Substitutions in a nanobody against a Campylobacter concisus beta-lactamase

The starting design is a nanobody set against a largely helical surface of a Campylobacter concisus beta-lactamase, possibly a single domain of that protein.

Target: MLQPSELVSRAKEYEKASKLYFKACKLDFADACNNLASLYDDALGVEKDDEVAFRYYNKACRLDSASGCKHLAYFYYHGIGTKKDKKLSKKELNKACKLGLKEACEIVRDFH

Starting nanobody: EVQLVESGGGLVQAGGSLRLSCVASGITIRHRLLAWYRQPPGNERDWVATISEFGTKYADSVKGRFTVSRDNAKNTLYLQMNSLEPEDTATYYCWDRATKIWGQGTLVTVSS

Predicted starting complex, target first:
Amino acid sequence: MLQPSELVSRAKEYEKASKLYFKACKLDFADACNNLASLYDDALGVEKDDEVAFRYYNKACRLDSASGCKHLAYFYYHGIGTKKDKKLSKKELNKACKLGLKEACEIVRDFH
Amino acid sequence: EVQLVESGGGLVQAGGSLRLSCVASGITIRHRLLAWYRQPPGNERDWVATISEFGTKYADSVKGRFTVSRDNAKNTLYLQMNSLEPEDTATYYCWDRATKIWGQGTLVTVSS
Repeated sequence: MLQPSELVSRAKEYEKASKLYFKACKLDFADACNNLASLYDDALGVEKDDEVAFRYYNKACRLDSASGCKHLAYFYYHGIGTKKDKKLSKKELNKACKLGLKEACEIVRDFH
Repeated sequence: EVQLVESGGGLVQAGGSLRLSCVASGITIRHRLLAWYRQPPGNERDWVATISEFGTKYADSVKGRFTVSRDNAKNTLYLQMNSLEPEDTATYYCWDRATKIWGQGTLVTVSS
């Protein structure tokens, strides 16, 4: 269990990471967009914001991040930060599968 | 240092119930595809159940008797086994799809 001083240190590290991911995402680095989205999704170094997380996962997926596409699919499936849309969820899972995330292929096969 | 540690196995009479636990460390089980497998004495490891953020799936031999679930706060995967039969005797393993890491296993013996 982390002490209060360690929690503050961890929050500062995540805040620094968010600024770097933001810059890299603006330069269209897919993994940076995905990582930035995850910080908003999990409230790490930033205030939790599902709509912002959705937008950055979407950009990551458009930039061919397989992880981004999988997370985007989860947001569509449950209507997190966007309107629920199971058709779009499946489409984005299929894209993650085609991008090489074999787990996504299995999810489409087994749970659609 | 990813580890999965199963527990809850033991000797139970046919018709009985057990709940297995798989505690994860080094990974967060939220959003992961996780599975239970079992290895009967002298046999190959058989798939039992899979859980993903999109749903669950079961082997035909355990449908209606076994339930997989997870507690994200405790980082723990569960297998509730009801109406146990001698054929369920096996070492039960949890497995993480992304890392392909297995737990050490927990032995379940079902006596007639």

Residues are numbered sequentially, without an antibody numbering scheme. The binder's CDR2 loop sets Phe54 among the target's Ala73, Tyr74, Tyr77, Leu93, Ile107 and Phe111. Binder residues Lys57 and Arg97 form salt bridges with the target's Asp110 and Glu106, while CDR1 reaches its Lys70 and Glu103. All structures and binding changes here are computed predictions, with nothing measured. Each variant is compared with the parent sequence, the best design up to that point.

1. Q: True or false: with E53G, the binder is predicted to bind less well than the parent sequence. A: False; predicted binding improves, and E53G is carried forward. In CDR2, Glu53 lies against the target's Tyr74 and hydrogen-bonds through its backbone to His78. Glycine keeps only the backbone bond. The binder's Arg30 gains a salt bridge to target Asp41, while its His31 loses a backbone bond to target Lys70. Removing the side chain may let the loops settle differently.

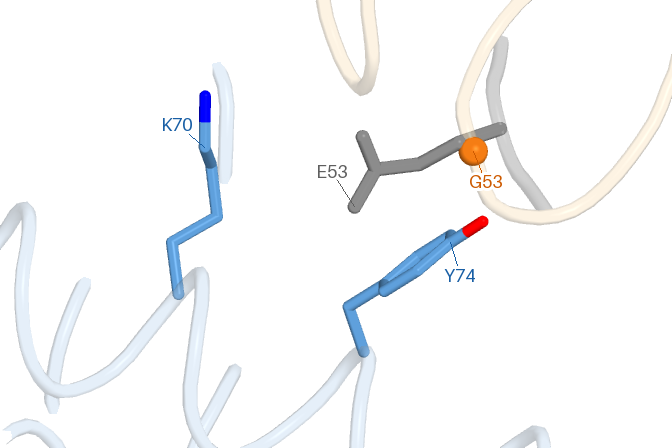
E53G near Lys70 and Tyr74, with the old side chain gray, the new residue orange and target residues blue. Here and below, any dashes link polar atoms that lie close in one sampled model; a bond that most other predictions lack is treated as absent in the text.

2. Q: How would you characterise the impact of A98S on the bound state? A: Its predicted stability is about the same, so the parent sequence stays. Alanine and serine at this CDR3 position both merely graze the target's Glu103, and the added hydroxyl finds no evident partner.

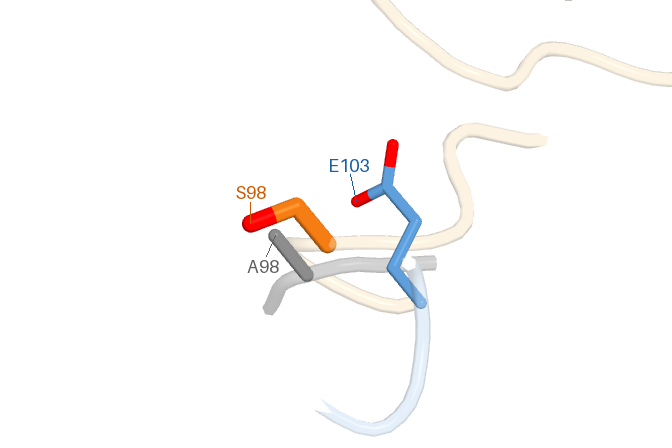
A98S beside the target's Glu103.

3. Q: Suppose L33K were introduced. What would happen to binding? A: It is predicted to weaken sharply. Leu33 in CDR1 rests against the target's Glu103. Lysine might seem a natural partner for that acid, but the variant cannot be placed reliably. Leucine's branched, nonpolar shape may matter more here than a complementary charge.

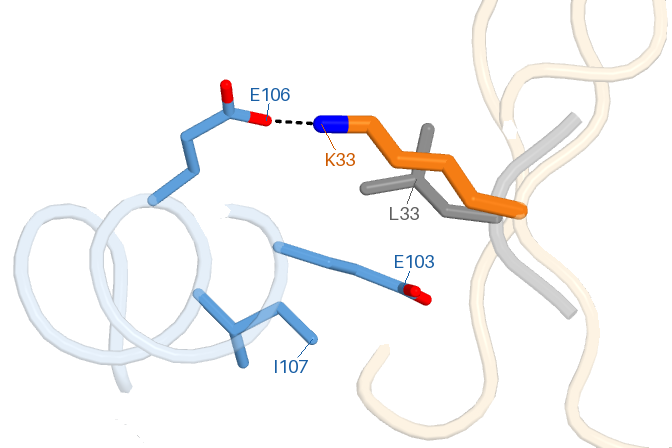
L33K with the target's Glu103, Glu106 and Ile107.

4. Q: Does H31K/T99N reduce binding? A: No, predicted binding increases, and both substitutions join the parent sequence. His31 in CDR1 leans on the target's His71 and Tyr74. Lysine keeps the Tyr74 contact, hydrogen-bonds to His71 and forms a salt bridge with Asp41. Neither residue at binder position 99 touches the target consistently, so lysine is the likelier contributor, though this variant cannot separate them.

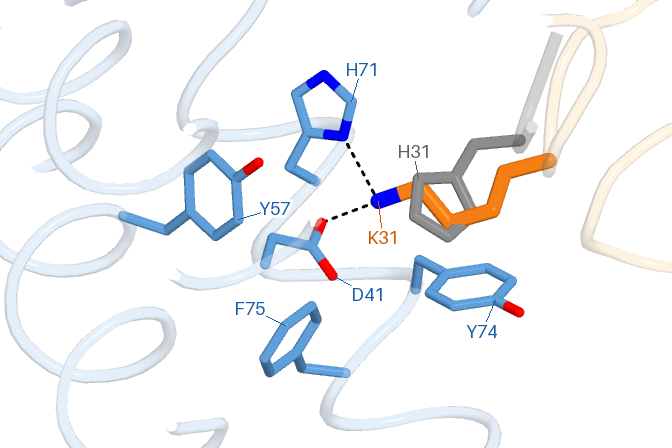
H31K with the target's Asp41, His71 and Tyr74.

5. Q: True or false: G55V/T56F lowers predicted binding. A: True, by a large margin. In CDR2, Gly55 and Thr56 only brush the target's Phe111, and with the larger residues no dependable complex emerges. Added bulk or lost glycine flexibility could distort the loop, but either substitution might be responsible.

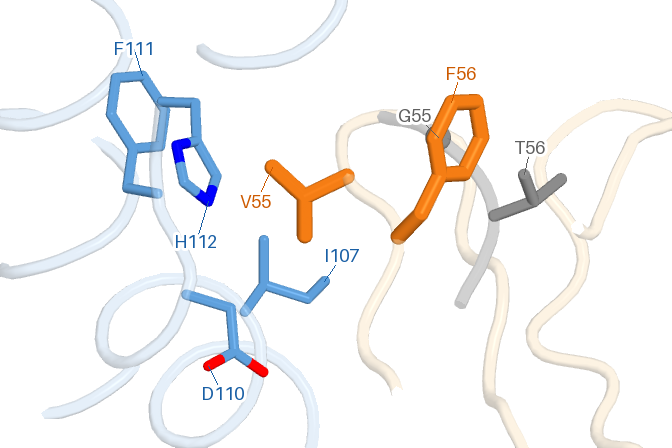
G55V/T56F near the target's Asp110, Phe111 and His112.

6. Q: What does R30K/G55S do to the bound state? A: The modelled complex is strongly destabilised. Like arginine, Lys30 bridges to the target's Asp41 and Asp42 and sits near its similarly charged Lys48. Ser55 makes no lasting contact. The binder's Ser52, Phe54 and Lys57 all lose target Phe111, although Ser52 gains packing on Ile107 and Lys31 on His71. A shifted CDR2 is plausible, but neither substitution is tested alone.

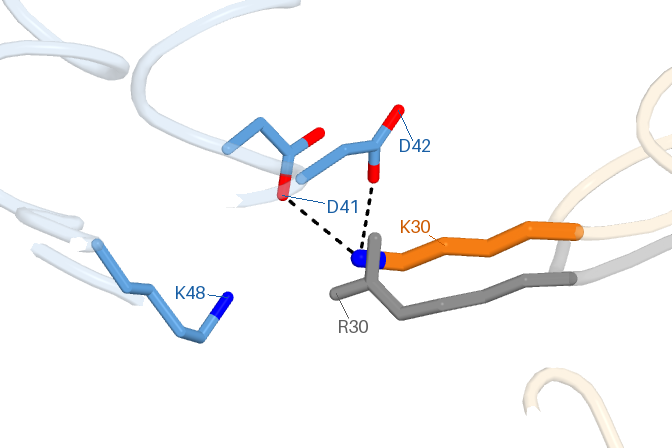
R30K with the target's Asp41, Asp42 and Lys48.

7. Q: Suppose A98D were introduced. How would binding respond? A: It is predicted to weaken. Where alanine hardly reaches the target's Glu103, aspartate puts a negative charge close to it. Repulsion would explain why neutral serine is tolerated here and aspartate is not.

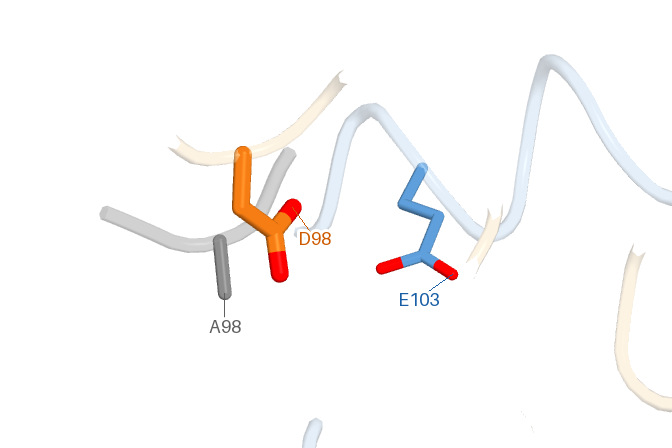
A98D beside the target's Glu103.

8. Q: Does F54Y/R97Y reduce binding? A: Yes, predicted binding falls steeply, and no reliable arrangement is found. In the parent sequence, Phe54 fills a largely nonpolar pocket, now also touching target His112, while Arg97 lies along target Glu103 and pairs with Glu106. The variant adds a hydroxyl to the first side chain and removes the charge from the second. Either could be costly.

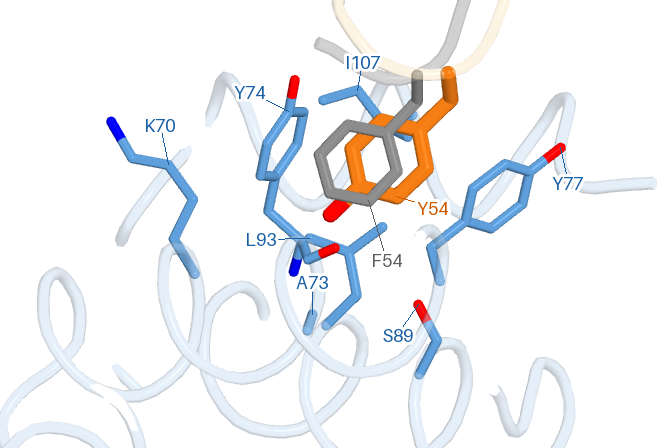
F54Y among the target's Ala73, Tyr74, Tyr77, Leu93 and Ile107.

9. Q: True or false: with F54N, the binder is expected to bind less well. A: True, far less well. The phenyl ring lies among the target's Tyr74, Tyr77, Leu93 and Ile107, whereas the asparagine variant has no convincing placement. A small polar amide is probably a poor replacement in such oily surroundings.

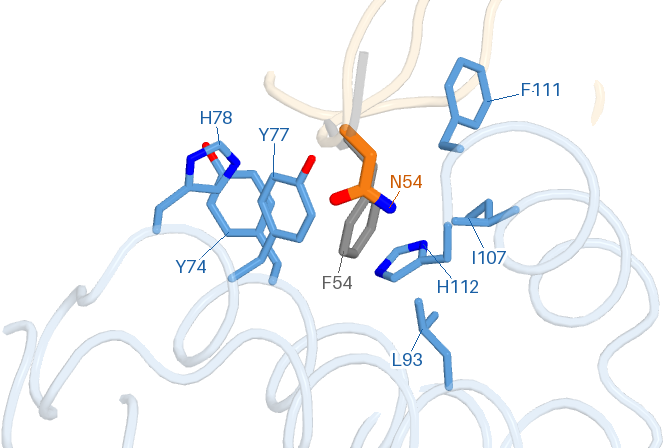
F54N, laid onto the earlier design's pose, near the target's Tyr74, Tyr77, Leu93 and Ile107.

10. Q: How would you characterise the impact of S52F on the bound state? A: It is greatly destabilised in the prediction. Ser52 in CDR2 sits against the target's Phe111. A second ring might offer aromatic stacking, but the variant finds no trustworthy fit, which suggests there is too little room.

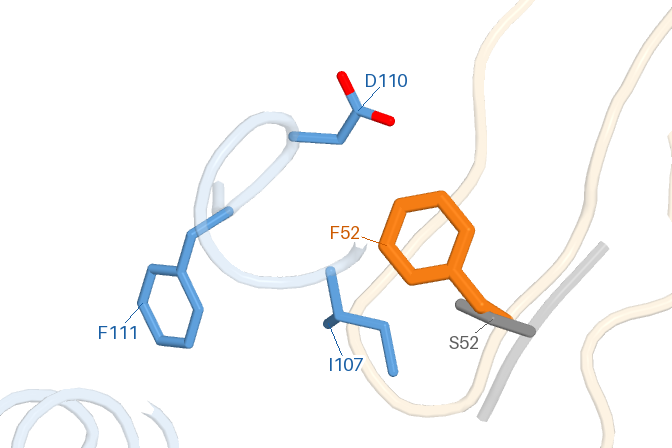
S52F with the target's Ile107, Asp110 and Phe111.

11. Q: Suppose L33K/S52R were introduced. What would happen to binding? A: A severe loss is predicted. Long, positive side chains replace those resting on the target's Glu103 and Phe111, and the complex becomes uncertain despite the acids nearby. L33K alone does the same in an earlier parent sequence, so arginine's own effect is unknown.

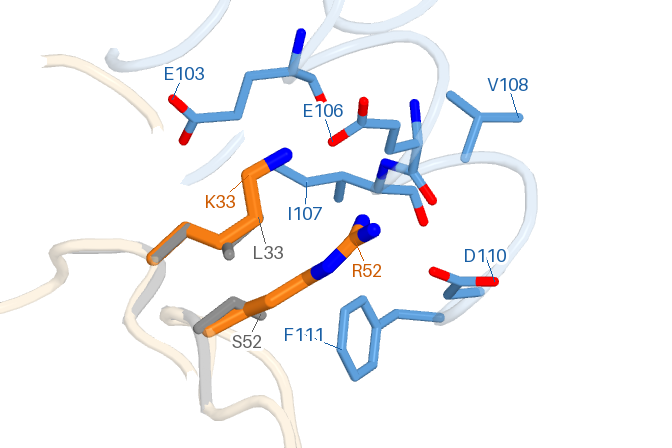
L33K/S52R, laid onto the earlier design's pose, near the target's Glu103, Glu106, Asp110 and Phe111.

12. Q: Does K31Y reduce binding? A: Yes, the computed drop is large. Tyrosine lies against the target's Asp41, His71 and Tyr74 and hydrogen-bonds to Asp41, but lysine's salt bridge and its bond to His71 disappear. The binder's Phe54 also loses target Phe111, and its Arg97 loses target Glu103. Extra packing apparently cannot replace the charge.

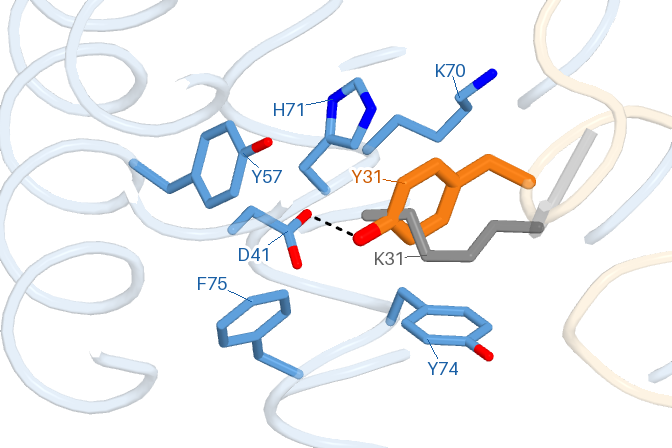
K31Y with the target's Asp41, His71 and Tyr74.

13. Q: True or false: S52L/R97G weakens predicted binding. A: True, and markedly, with no credible bound arrangement. Leucine adds bulk where serine meets the target's Phe111, while glycine removes the side chain that pairs with its Glu106. Crowding and lost attraction are both possible causes.

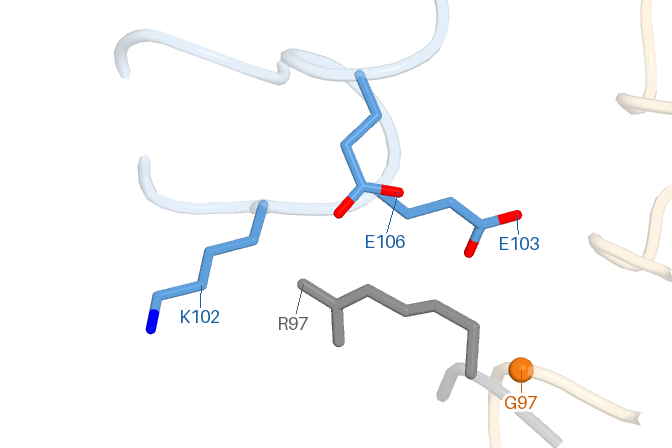
R97G near the target's Lys102, Glu103 and Glu106.

14. Q: What is the impact of F54T on the bound state? A: Heavy destabilisation is predicted, and the binder's position becomes unclear. Threonine has a methyl group but probably cannot span the target's pocket from Tyr77 to Ile107 as phenylalanine does. This agrees with the asparagine result.

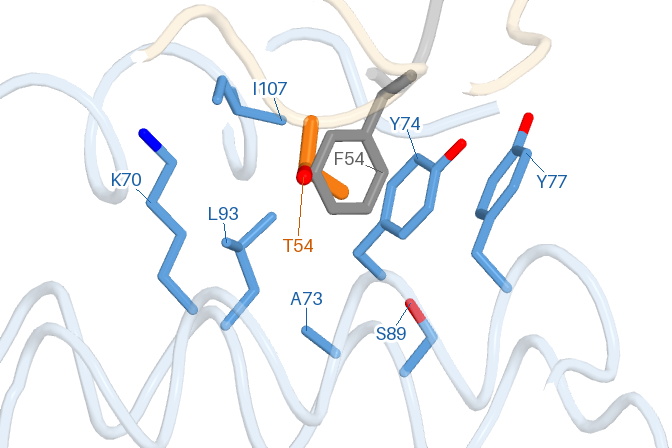
F54T among the target's Tyr74, Tyr77, Leu93 and Ile107.

15. Q: Suppose G53R/F54W were introduced. What would binding do? A: It is expected to weaken greatly. Tryptophan touches the same target residues as phenylalanine. Arg53 lies against target Tyr74 and hydrogen-bonds to it, but the backbone bond to His78 is gone. In CDR1, Arg30 loses target Asp41 and moves from Lys48, while Lys31 gains Asp42 but leaves Tyr74. The combined bulk may displace the binder, with neither substitution's share established.

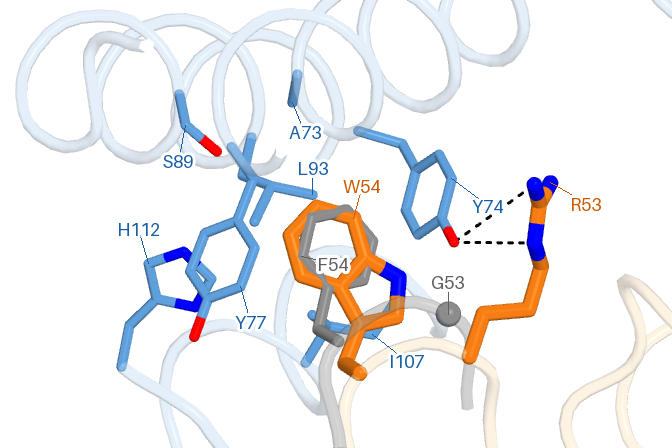
G53R/F54W with the target's Tyr74, Tyr77, Leu93 and Ile107.

16. Q: Does K31H reduce binding? A: Yes, predicted binding drops sharply. Histidine keeps the contact with target Tyr74 but loses the Asp41 salt bridge and His71 hydrogen bond, and the binder's Arg97 slips off target Glu103. Because the binder retains Asn99, this reversal supports Lys31 as the source of the gain in variant 4.

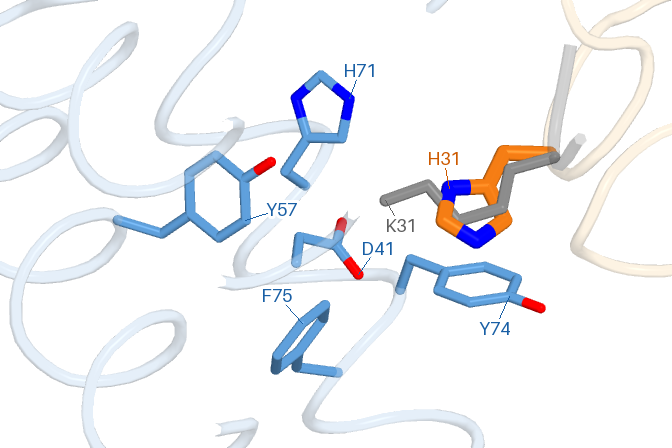
K31H with the target's Asp41, His71 and Tyr74.

17. Q: True or false: with G53Y, predicted binding falls below that of the parent sequence. A: True, far below. Tyrosine keeps the backbone bond to target His78, hydrogen-bonds to the backbone of Lys70 and Tyr74, and presses against Ala73, Tyr74, Leu93 and Ile107. The binder's Phe54, however, loses Ala73 and Tyr74. The two rings seem to compete for one pocket.

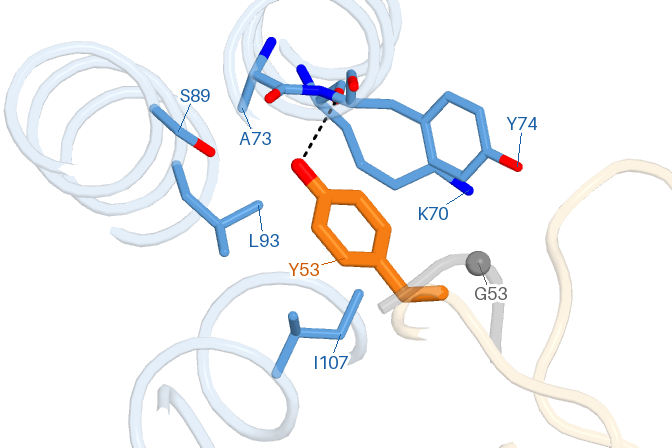
G53Y among the target's Lys70, Ala73, Tyr74, Leu93 and Ile107.

The best design overall carries H31K/E53G/T99N. It is predicted to bind far better than the starting nanobody, with moderate confidence in the modelled interface.

Final nanobody: EVQLVESGGGLVQAGGSLRLSCVASGITIRKRLLAWYRQPPGNERDWVATISGFGTKYADSVKGRFTVSRDNAKNTLYLQMNSLEPEDTATYYCWDRANKIWGQGTLVTVSS

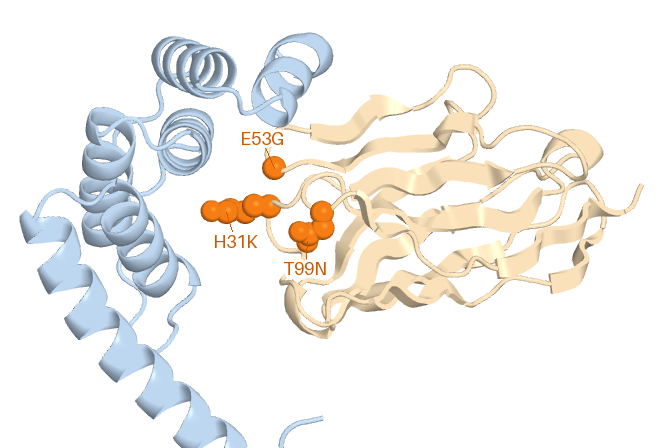
The whole final complex, with the target pale blue, the binder pale orange and side chains that differ from the start as orange spheres.

For this target, the predictions favor phenylalanine at binder position 54, filling the pocket around the target's Tyr74, Tyr77, Leu93 and Ile107, with glycine at 53 and small serine at 52 alongside. They also favor keeping Leu33 against target Glu103 and, less certainly, Gly55.

Around this core, the preferred design sets positive binder residues against target acids: Arg30 with Asp41 and Asp42, Lys31 with Asp41, Lys57 with Asp110, and Arg97 with Glu106. Only Lys31 is tested by single substitutions. The predictions argue against bulk at binder positions 52 and 53, small polar residues at 54, lysine at 33, histidine or tyrosine at 31, and a negative charge at 98.